Reshaping a minibinder against a YceD family protein

The surface in question lies on a YceD family protein from Desulfosarcina sp., where a strand of alternating acidic and greasy residues runs near a partly hydrophobic helix. A 66-residue minibinder covers it with a helix and a strand of its own. Every structure here is computed, as is every verdict on whether a mutation helps, hurts or leaves binding alone.

The target, possibly one domain of a larger protein: MFRIHIGSITEQGLDLDQREDAASLPLLSEVAGEAEVIFNHPIHARIHARLSGKTVLIDGRAESKVRLPCSRCLEPFDINIDTNFSGTAVPEIPAMDDAAAVDDIELAAKDMEVIVYSGDYIDLGDEIAQQIIMSLPFKPLCRDACKGLCSRCGADLNQTACRCQPQDEGGPFAVLKTRRFPKRPK

The starting binder: SRRLRYRFLYQLAQDRSGVEDIRVRLKRLGPDDYRVTARFRDEDGDRRELRFYARFDRFNRPHIIN

Modelled complex:
Amino acid sequence: MFRIHIGSITEQGLDLDQREDAASLPLLSEVAGEAEVIFNHPIHARIHARLSGKTVLIDGRAESKVRLPCSRCLEPFDINIDTNFSGTAVPEIPAMDDAAAVDDIELAAKDMEVIVYSGDYIDLGDEIAQQIIMSLPFKPLCRDACKGLCSRCGADLNQTACRCQPQDEGGPFAVLKTRRFPKRPK
Amino acid sequence: SRRLRYRFLYQLAQDRSGVEDIRVRLKRLGPDDYRVTARFRDEDGDRRELRFYARFDRFNRPHIIN
């Protein structure tokens, strides 16, 4: 688990270098079920923690590899995850959860850097999972020039050519459109 | 999670405003629907506000809607 015991943080800080199975991070399992993302590589996290008064300053780097479908051709492909994050670990205050359930909330930049913990351990599992999820591409493409699927037959146009005609050219009015072509050089 | 959604919406507001240090008010309009109001100072120091609506899809990803 990506956990830091607060009592283990010395004056020089604490370094954590761990690899964990993606299955040990519940938020990644949730995304995998909903988004067809496959986390079949370890999550490698390198973390430095240091004390700052009553709080703990965290700097981290998370690395992995994930498999997901191309948004154009649907072919599964791999991408590398390499993301950095930082934050301030503070103890949980129970009333904050009740207030945050209201339909109206205000957020500032400092609120995005907060890592909440309880007890003697800072659990970075959810933080690392969220950083990984936010680094996933919105519209994944196996390549920039992906040709996608043919809209009529579903062929992968990156691997084959198809002879399907455009819908306008195959329609009953296609002959009328060809009668309007002026002969011009390109 | 609600914290992940807030992070996504804050990031969208940063991208739309072009400013990193912003104040964002989120109003939940439905299970997956939010009104986002960003207040910030532009490069000239003038106070600006922008507002947009966002909806989370089944993959828990936000999309700007009118």

Mutations are always in the binder, and each mutant is built on and compared with the working design, the best so far.

The first mutant combines F8I, R25H and F59V. Helix residue F8 rests on target M134, strand residue R25 forms a salt bridge with target D104, and loop residue F59 lies against target E34. The set is predicted to be tolerated, but is not kept. I8 only grazes M134, H25 hydrogen bonds to D104, and V59 meets target E34 and A35, so none of the old side chains seems indispensable.

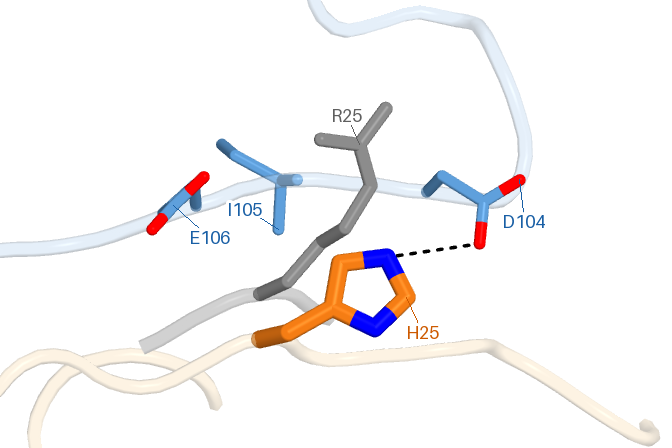
R25H beside target D104, I105 and E106, with the old side chain gray, the new one orange and target residues blue. Each close-up shows one of several predicted models, with close polar atoms joined by dashes; the discussion ignores those that don't recur across predictions.

R23V and P62F alter a strand arginine that pairs with target E106 and a proline that sits on target F138. This mutant is expected to be a weaker binder. V23 still touches E106 but cannot complement its charge, and F62 hardly reaches F138. Either loss could be responsible.

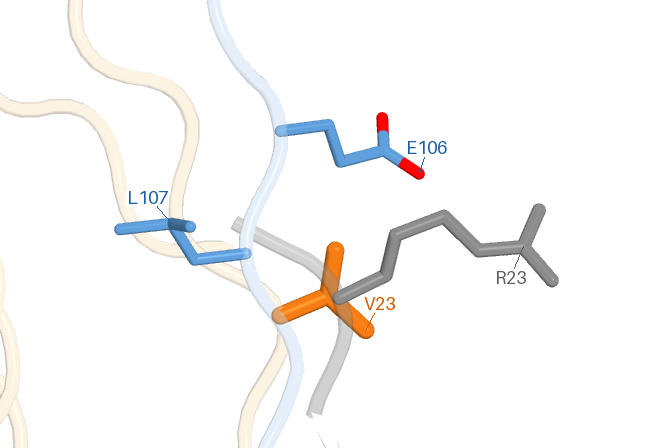
R23V near target E106 and L107.

Next come L4M, R25M and R28V. L4 nestles against target Q130 and M134, R25 pairs with D104, and R28 joins target D103 backbone to backbone. The combination is predicted to be severely damaging, and no reliable complex emerges. Removing two positive charges beside an acidic strand may contribute, though L4M could matter too.

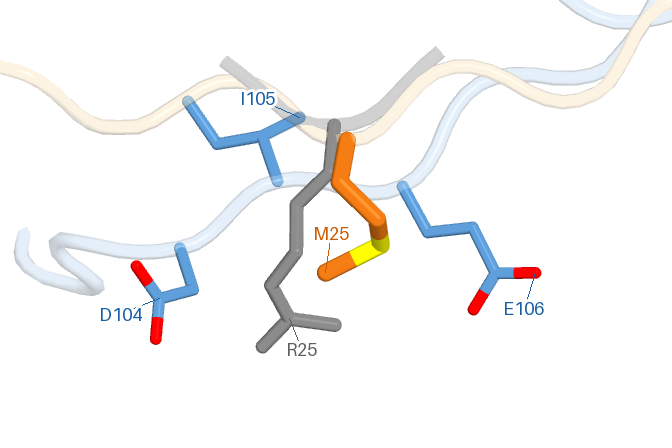
R25M with target D104, I105 and E106.

Y6F removes the hydroxyl from a helix tyrosine lying on target I105 and L107, while P62N replaces the proline on F138. A weaker binder is expected. F6 keeps both partners, whereas N62 makes only glancing contact with F138. Both replacements of P62 loosen that contact, hinting that the compact ring fits best.

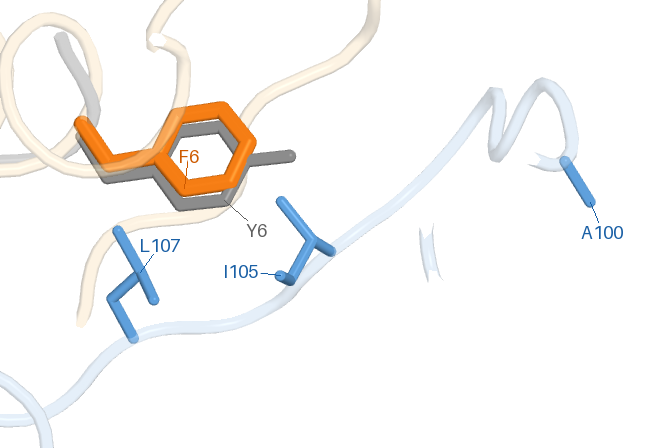
Y6F among target A100, I105 and L107.

V24I and R28Y change strand residues whose backbones hydrogen bond to target L107 and D103, respectively. The pair is predicted to be tolerated, and the working design stays put. Both backbone bonds survive. I24 adds packing on L107, but binder Y10 and L26 lose theirs, so the gain may be cancelled out.

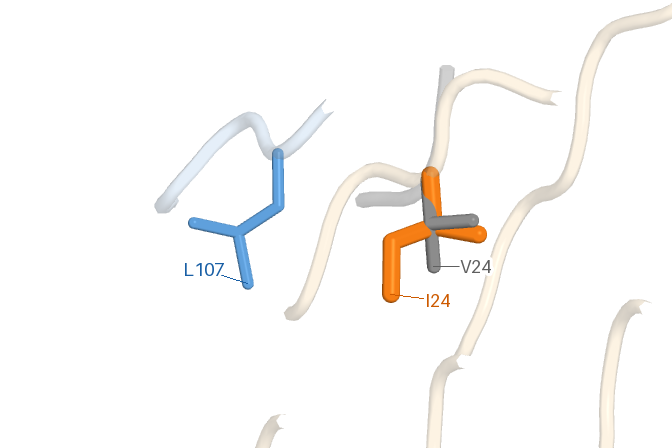
V24I next to target L107.

F59L and R61K involve the phenylalanine on target E34 and an arginine that skims target L136, P137 and F138. Predicted binding is essentially unchanged, and neither is adopted. L59 touches E34 and A35, and K61 settles against F138. Position 59 again appears to manage without an aromatic ring.

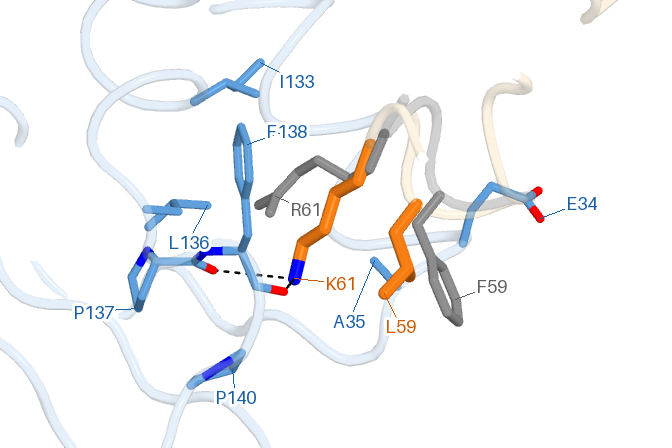
F59L and R61K with target E34, A35 and the stretch around F138.

F8Y adds a hydroxyl to the ring on target M134, and V24I returns opposite L107. This mutant is expected to be a much weaker binder, with no dependable pose. Since V24I was accommodated earlier, suspicion falls on F8Y, which may push a polar group into a greasy patch.

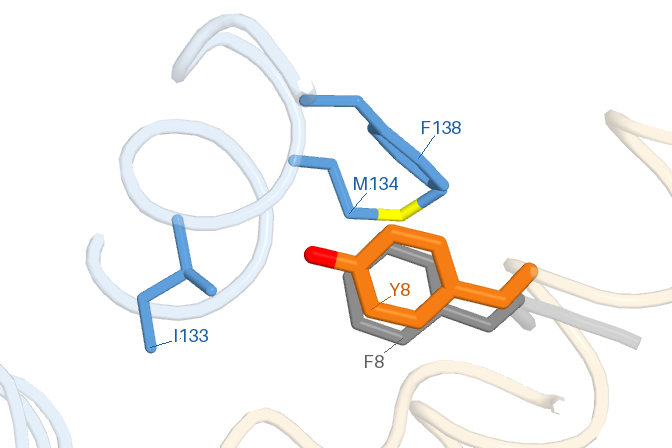
F8Y facing target I133, M134 and F138.

R2E, L26S and R28K arrive together. R2 touches target A100, L26 bonds to the backbone of target I105 and packs on I105 and L107, and R28 pairs with D103. The trio is predicted to be highly damaging, leaving no credible arrangement to inspect. Serine would give up leucine's hydrophobic cover, and glutamate adds negative charge near an acidic surface, but their effects cannot be separated.

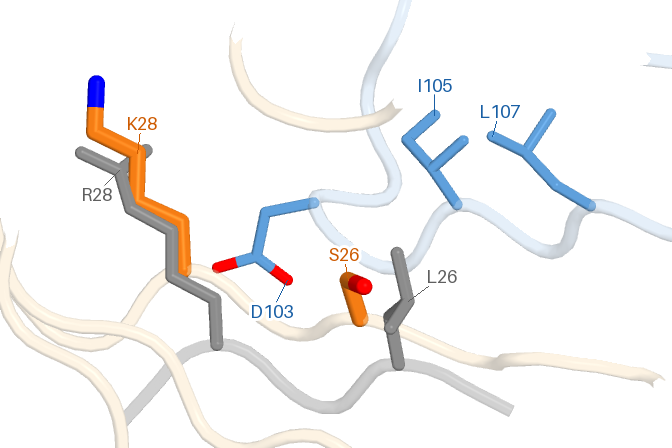
L26S and R28K along target D103, I105 and L107.

Another mutant carries R7M, Y10M and R25F. Helix residue R7 forms a salt bridge with target E127, hydrogen bonds to Q130 and the M112 backbone, and leans on M112 and M134. Y10 covers target L107, A108, A109 and M112 and bonds to the A109 backbone, while R25 pairs with D104. A far weaker binder is expected. The complex cannot be modelled with confidence, plausibly because none of the new side chains can supply those polar links.

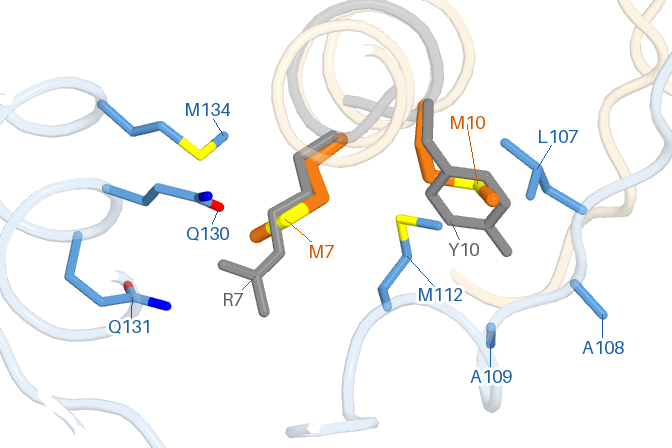
Y10M and R7M laid onto the earlier design's pose, near target L107, A109, M112, Q130 and M134.

R7H and R25Y revisit the arginines paired with target E127 and D104, leaving Y10 alone. The prediction is that this is severely damaging, again without a trustworthy pose. Histidine is shorter than arginine and mostly uncharged, so it probably cannot span R7's partners, although R25Y may share the blame.

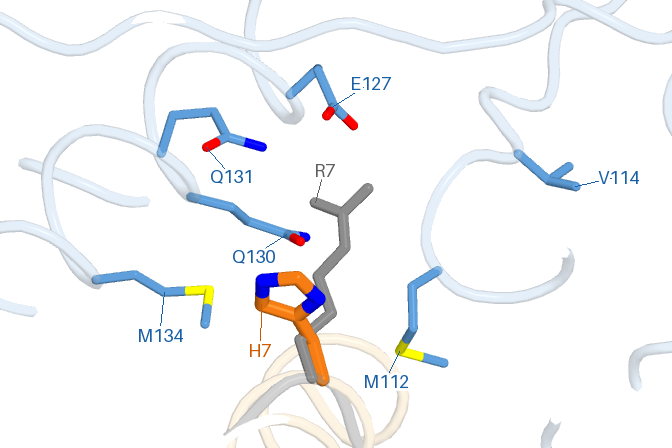
R7H laid onto the earlier design's pose, among target M112, E127, Q130 and M134.

R3Y, R7E and F8Y all fall in the helix, where R3 hydrogen bonds to the backbone of target V114, R7 pairs with E127 and F8 rests on M134. This mutant is expected to be a much weaker binder, and it finds no convincing placement. E7 would face a like charge in E127, but with the suspect F8Y also present, the cause is uncertain.

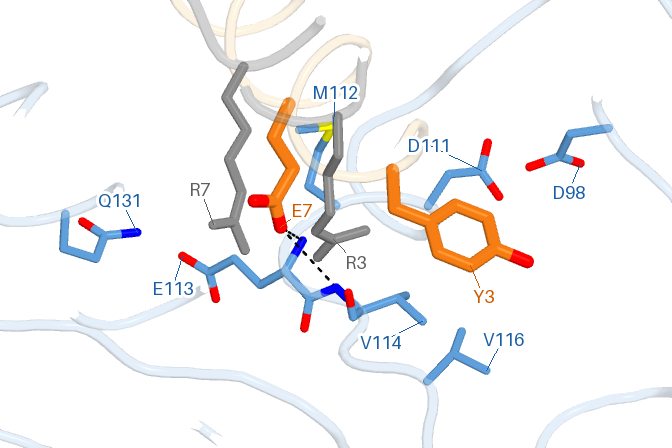
R7E and R3Y near target D111, M112, E113 and V114.

I22Q and K27R sit on the strand, with I22 brushing target L107 through A109 and K27 just reaching D103 and D104. The pair is predicted to be advantageous, and this mutant becomes the working design. Q22 remains peripheral, while R27 forms a salt bridge with D104. That bridge is a plausible source of the gain, which comes despite binder E20 now lying near the similarly charged target E113.

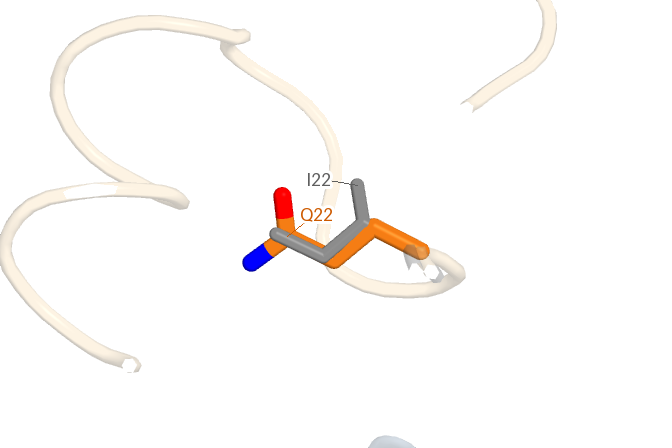
I22Q, with no target residue close enough to be drawn.

D15L changes a helix residue with no steady target contact. It comes with R61N, at an arginine that in this working design bonds to the backbone of target L136 and packs on F138. Together they are predicted to be very damaging. Neither new residue holds on to the target, the binder shifts, and its L4 and F8 leave M134. Asparagine may be too short for a site where lysine was accepted.

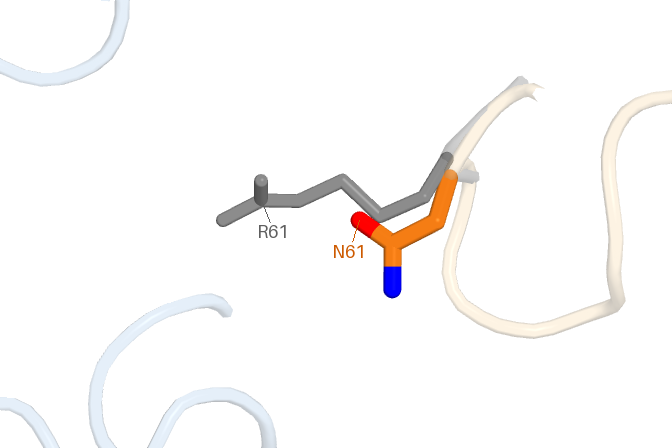
R61N, with the old binder laid onto the new pose and no target residue close enough to be drawn.

D15L appears again with E20S and D46R. Only E20 has a target neighbor of note, the like-charged E113. A weaker binder is expected. S20 drops that charge and grazes target A109, while L15 and R46 have no lasting partners. The contacts do not explain the decline.

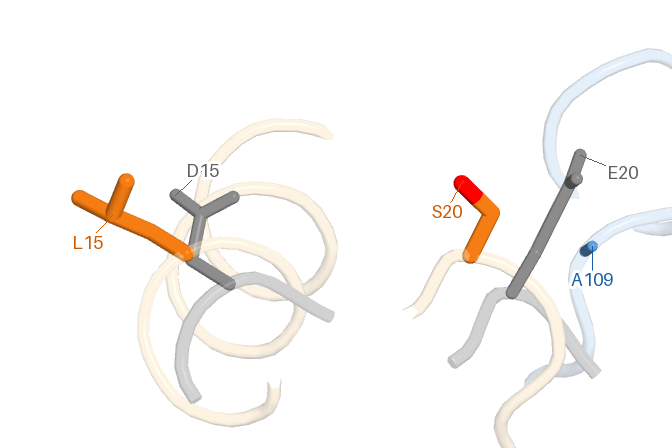
E20S and D15L, with target A109.

Y10W enlarges the ring that covers target L107 through A109 and M112. Alongside it are Q22L, at the edge of that patch, and I65V, which has no steady contact. The set is predicted to be damaging. W10 keeps the packing but loses the hydrogen bond to the A109 backbone, suggesting that tyrosine's hydroxyl is useful. L22 and V65 add no contacts.

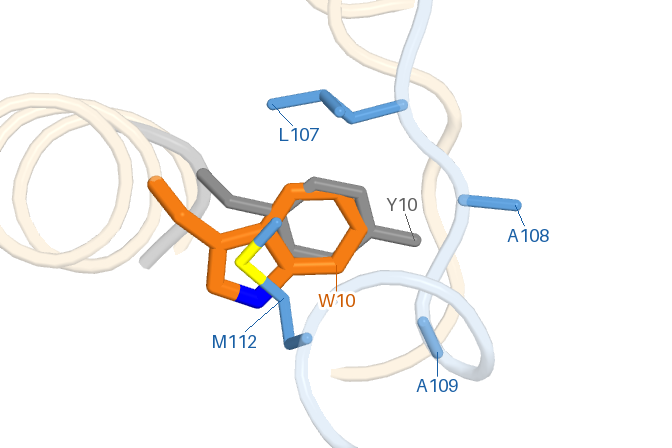
Y10W over target L107, A108, A109 and M112.

L26Y, R58Y and F59V affect the leucine on target I105 and L107 and two loop residues near target E34. This one is expected to be a far weaker binder. The new residues keep the old contacts, yet binder Y10 loses its packing on L107. F59V was tolerated before, so crowding by Y26 is a reasonable guess, though R58Y is not cleared.

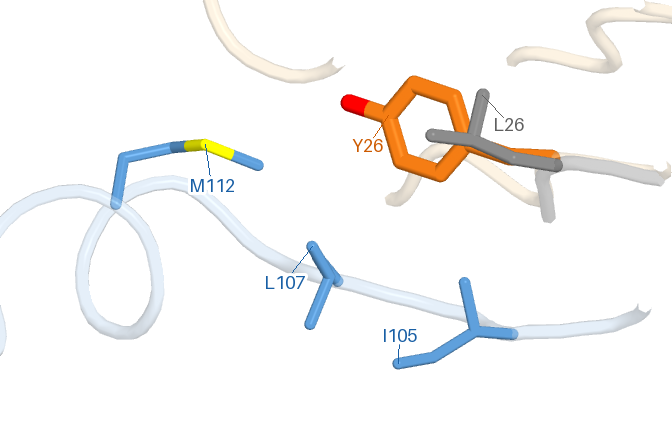
L26Y beside target I105, L107 and M112.

F8L, Q11K and Y34W come as a group. F8 now packs on target I133 and M134, Q11 scarcely meets M134, and binder Y34 has no steady partner. The mutant is expected to be a stronger binder and becomes the working design. L8 retains both contacts, K11 bonds to the M134 backbone and packs on M134 and F138, and W34 brushes target V102. The pose shifts, bringing binder L12 and D15 onto F138. Lysine's reach and leucine's smaller bulk may seat the helix better, but no mutation is tested alone.

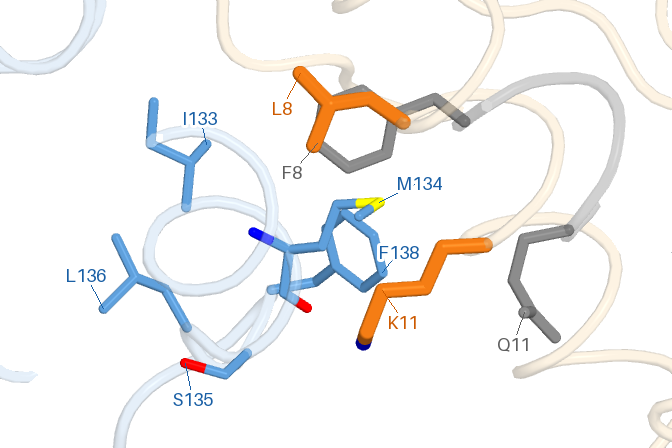
F8L and Q11K against target I133, M134, S135, L136 and F138.

That mutant is the best overall, carrying F8L, Q11K, I22Q, K27R and Y34W. Its interface is confidently modelled, and it is expected to be a much stronger binder than the start.

Its sequence: SRRLRYRLLYKLAQDRSGVEDQRVRLRRLGPDDWRVTARFRDEDGDRRELRFYARFDRFNRPHIIN

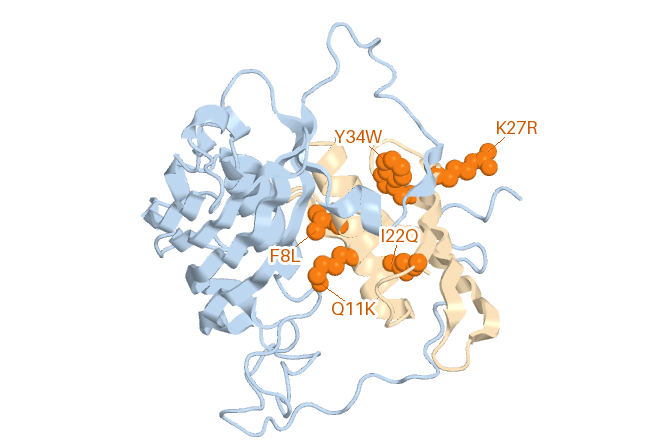
The final complex, with the target pale blue, the binder pale orange and side chains that differ from the start as orange spheres.

For this target, the predictions favor a binder strand whose positions 24, 26 and 28 pair backbone to backbone with target L107, I105 and D103, with leucine at 26 and basic residues facing D104 and E106. On the binder helix, they favor arginine at 7 for target E127, Q130 and M112, and tyrosine at 10 for L107 and the A109 backbone. Leucines at 4 and 8 and lysine at 11 suit the greasy patch around target I133, M134 and F138, with proline at 62 also resting on F138. Position 59 looks forgiving.

Since mutations came in groups, the cautions are inferences. The predictions argue against replacing R7 or Y10, putting tyrosine at 8, swapping L26 for something small and polar or large and aromatic, shortening R61 to asparagine, and stripping positive charge from beside the target's acidic strand.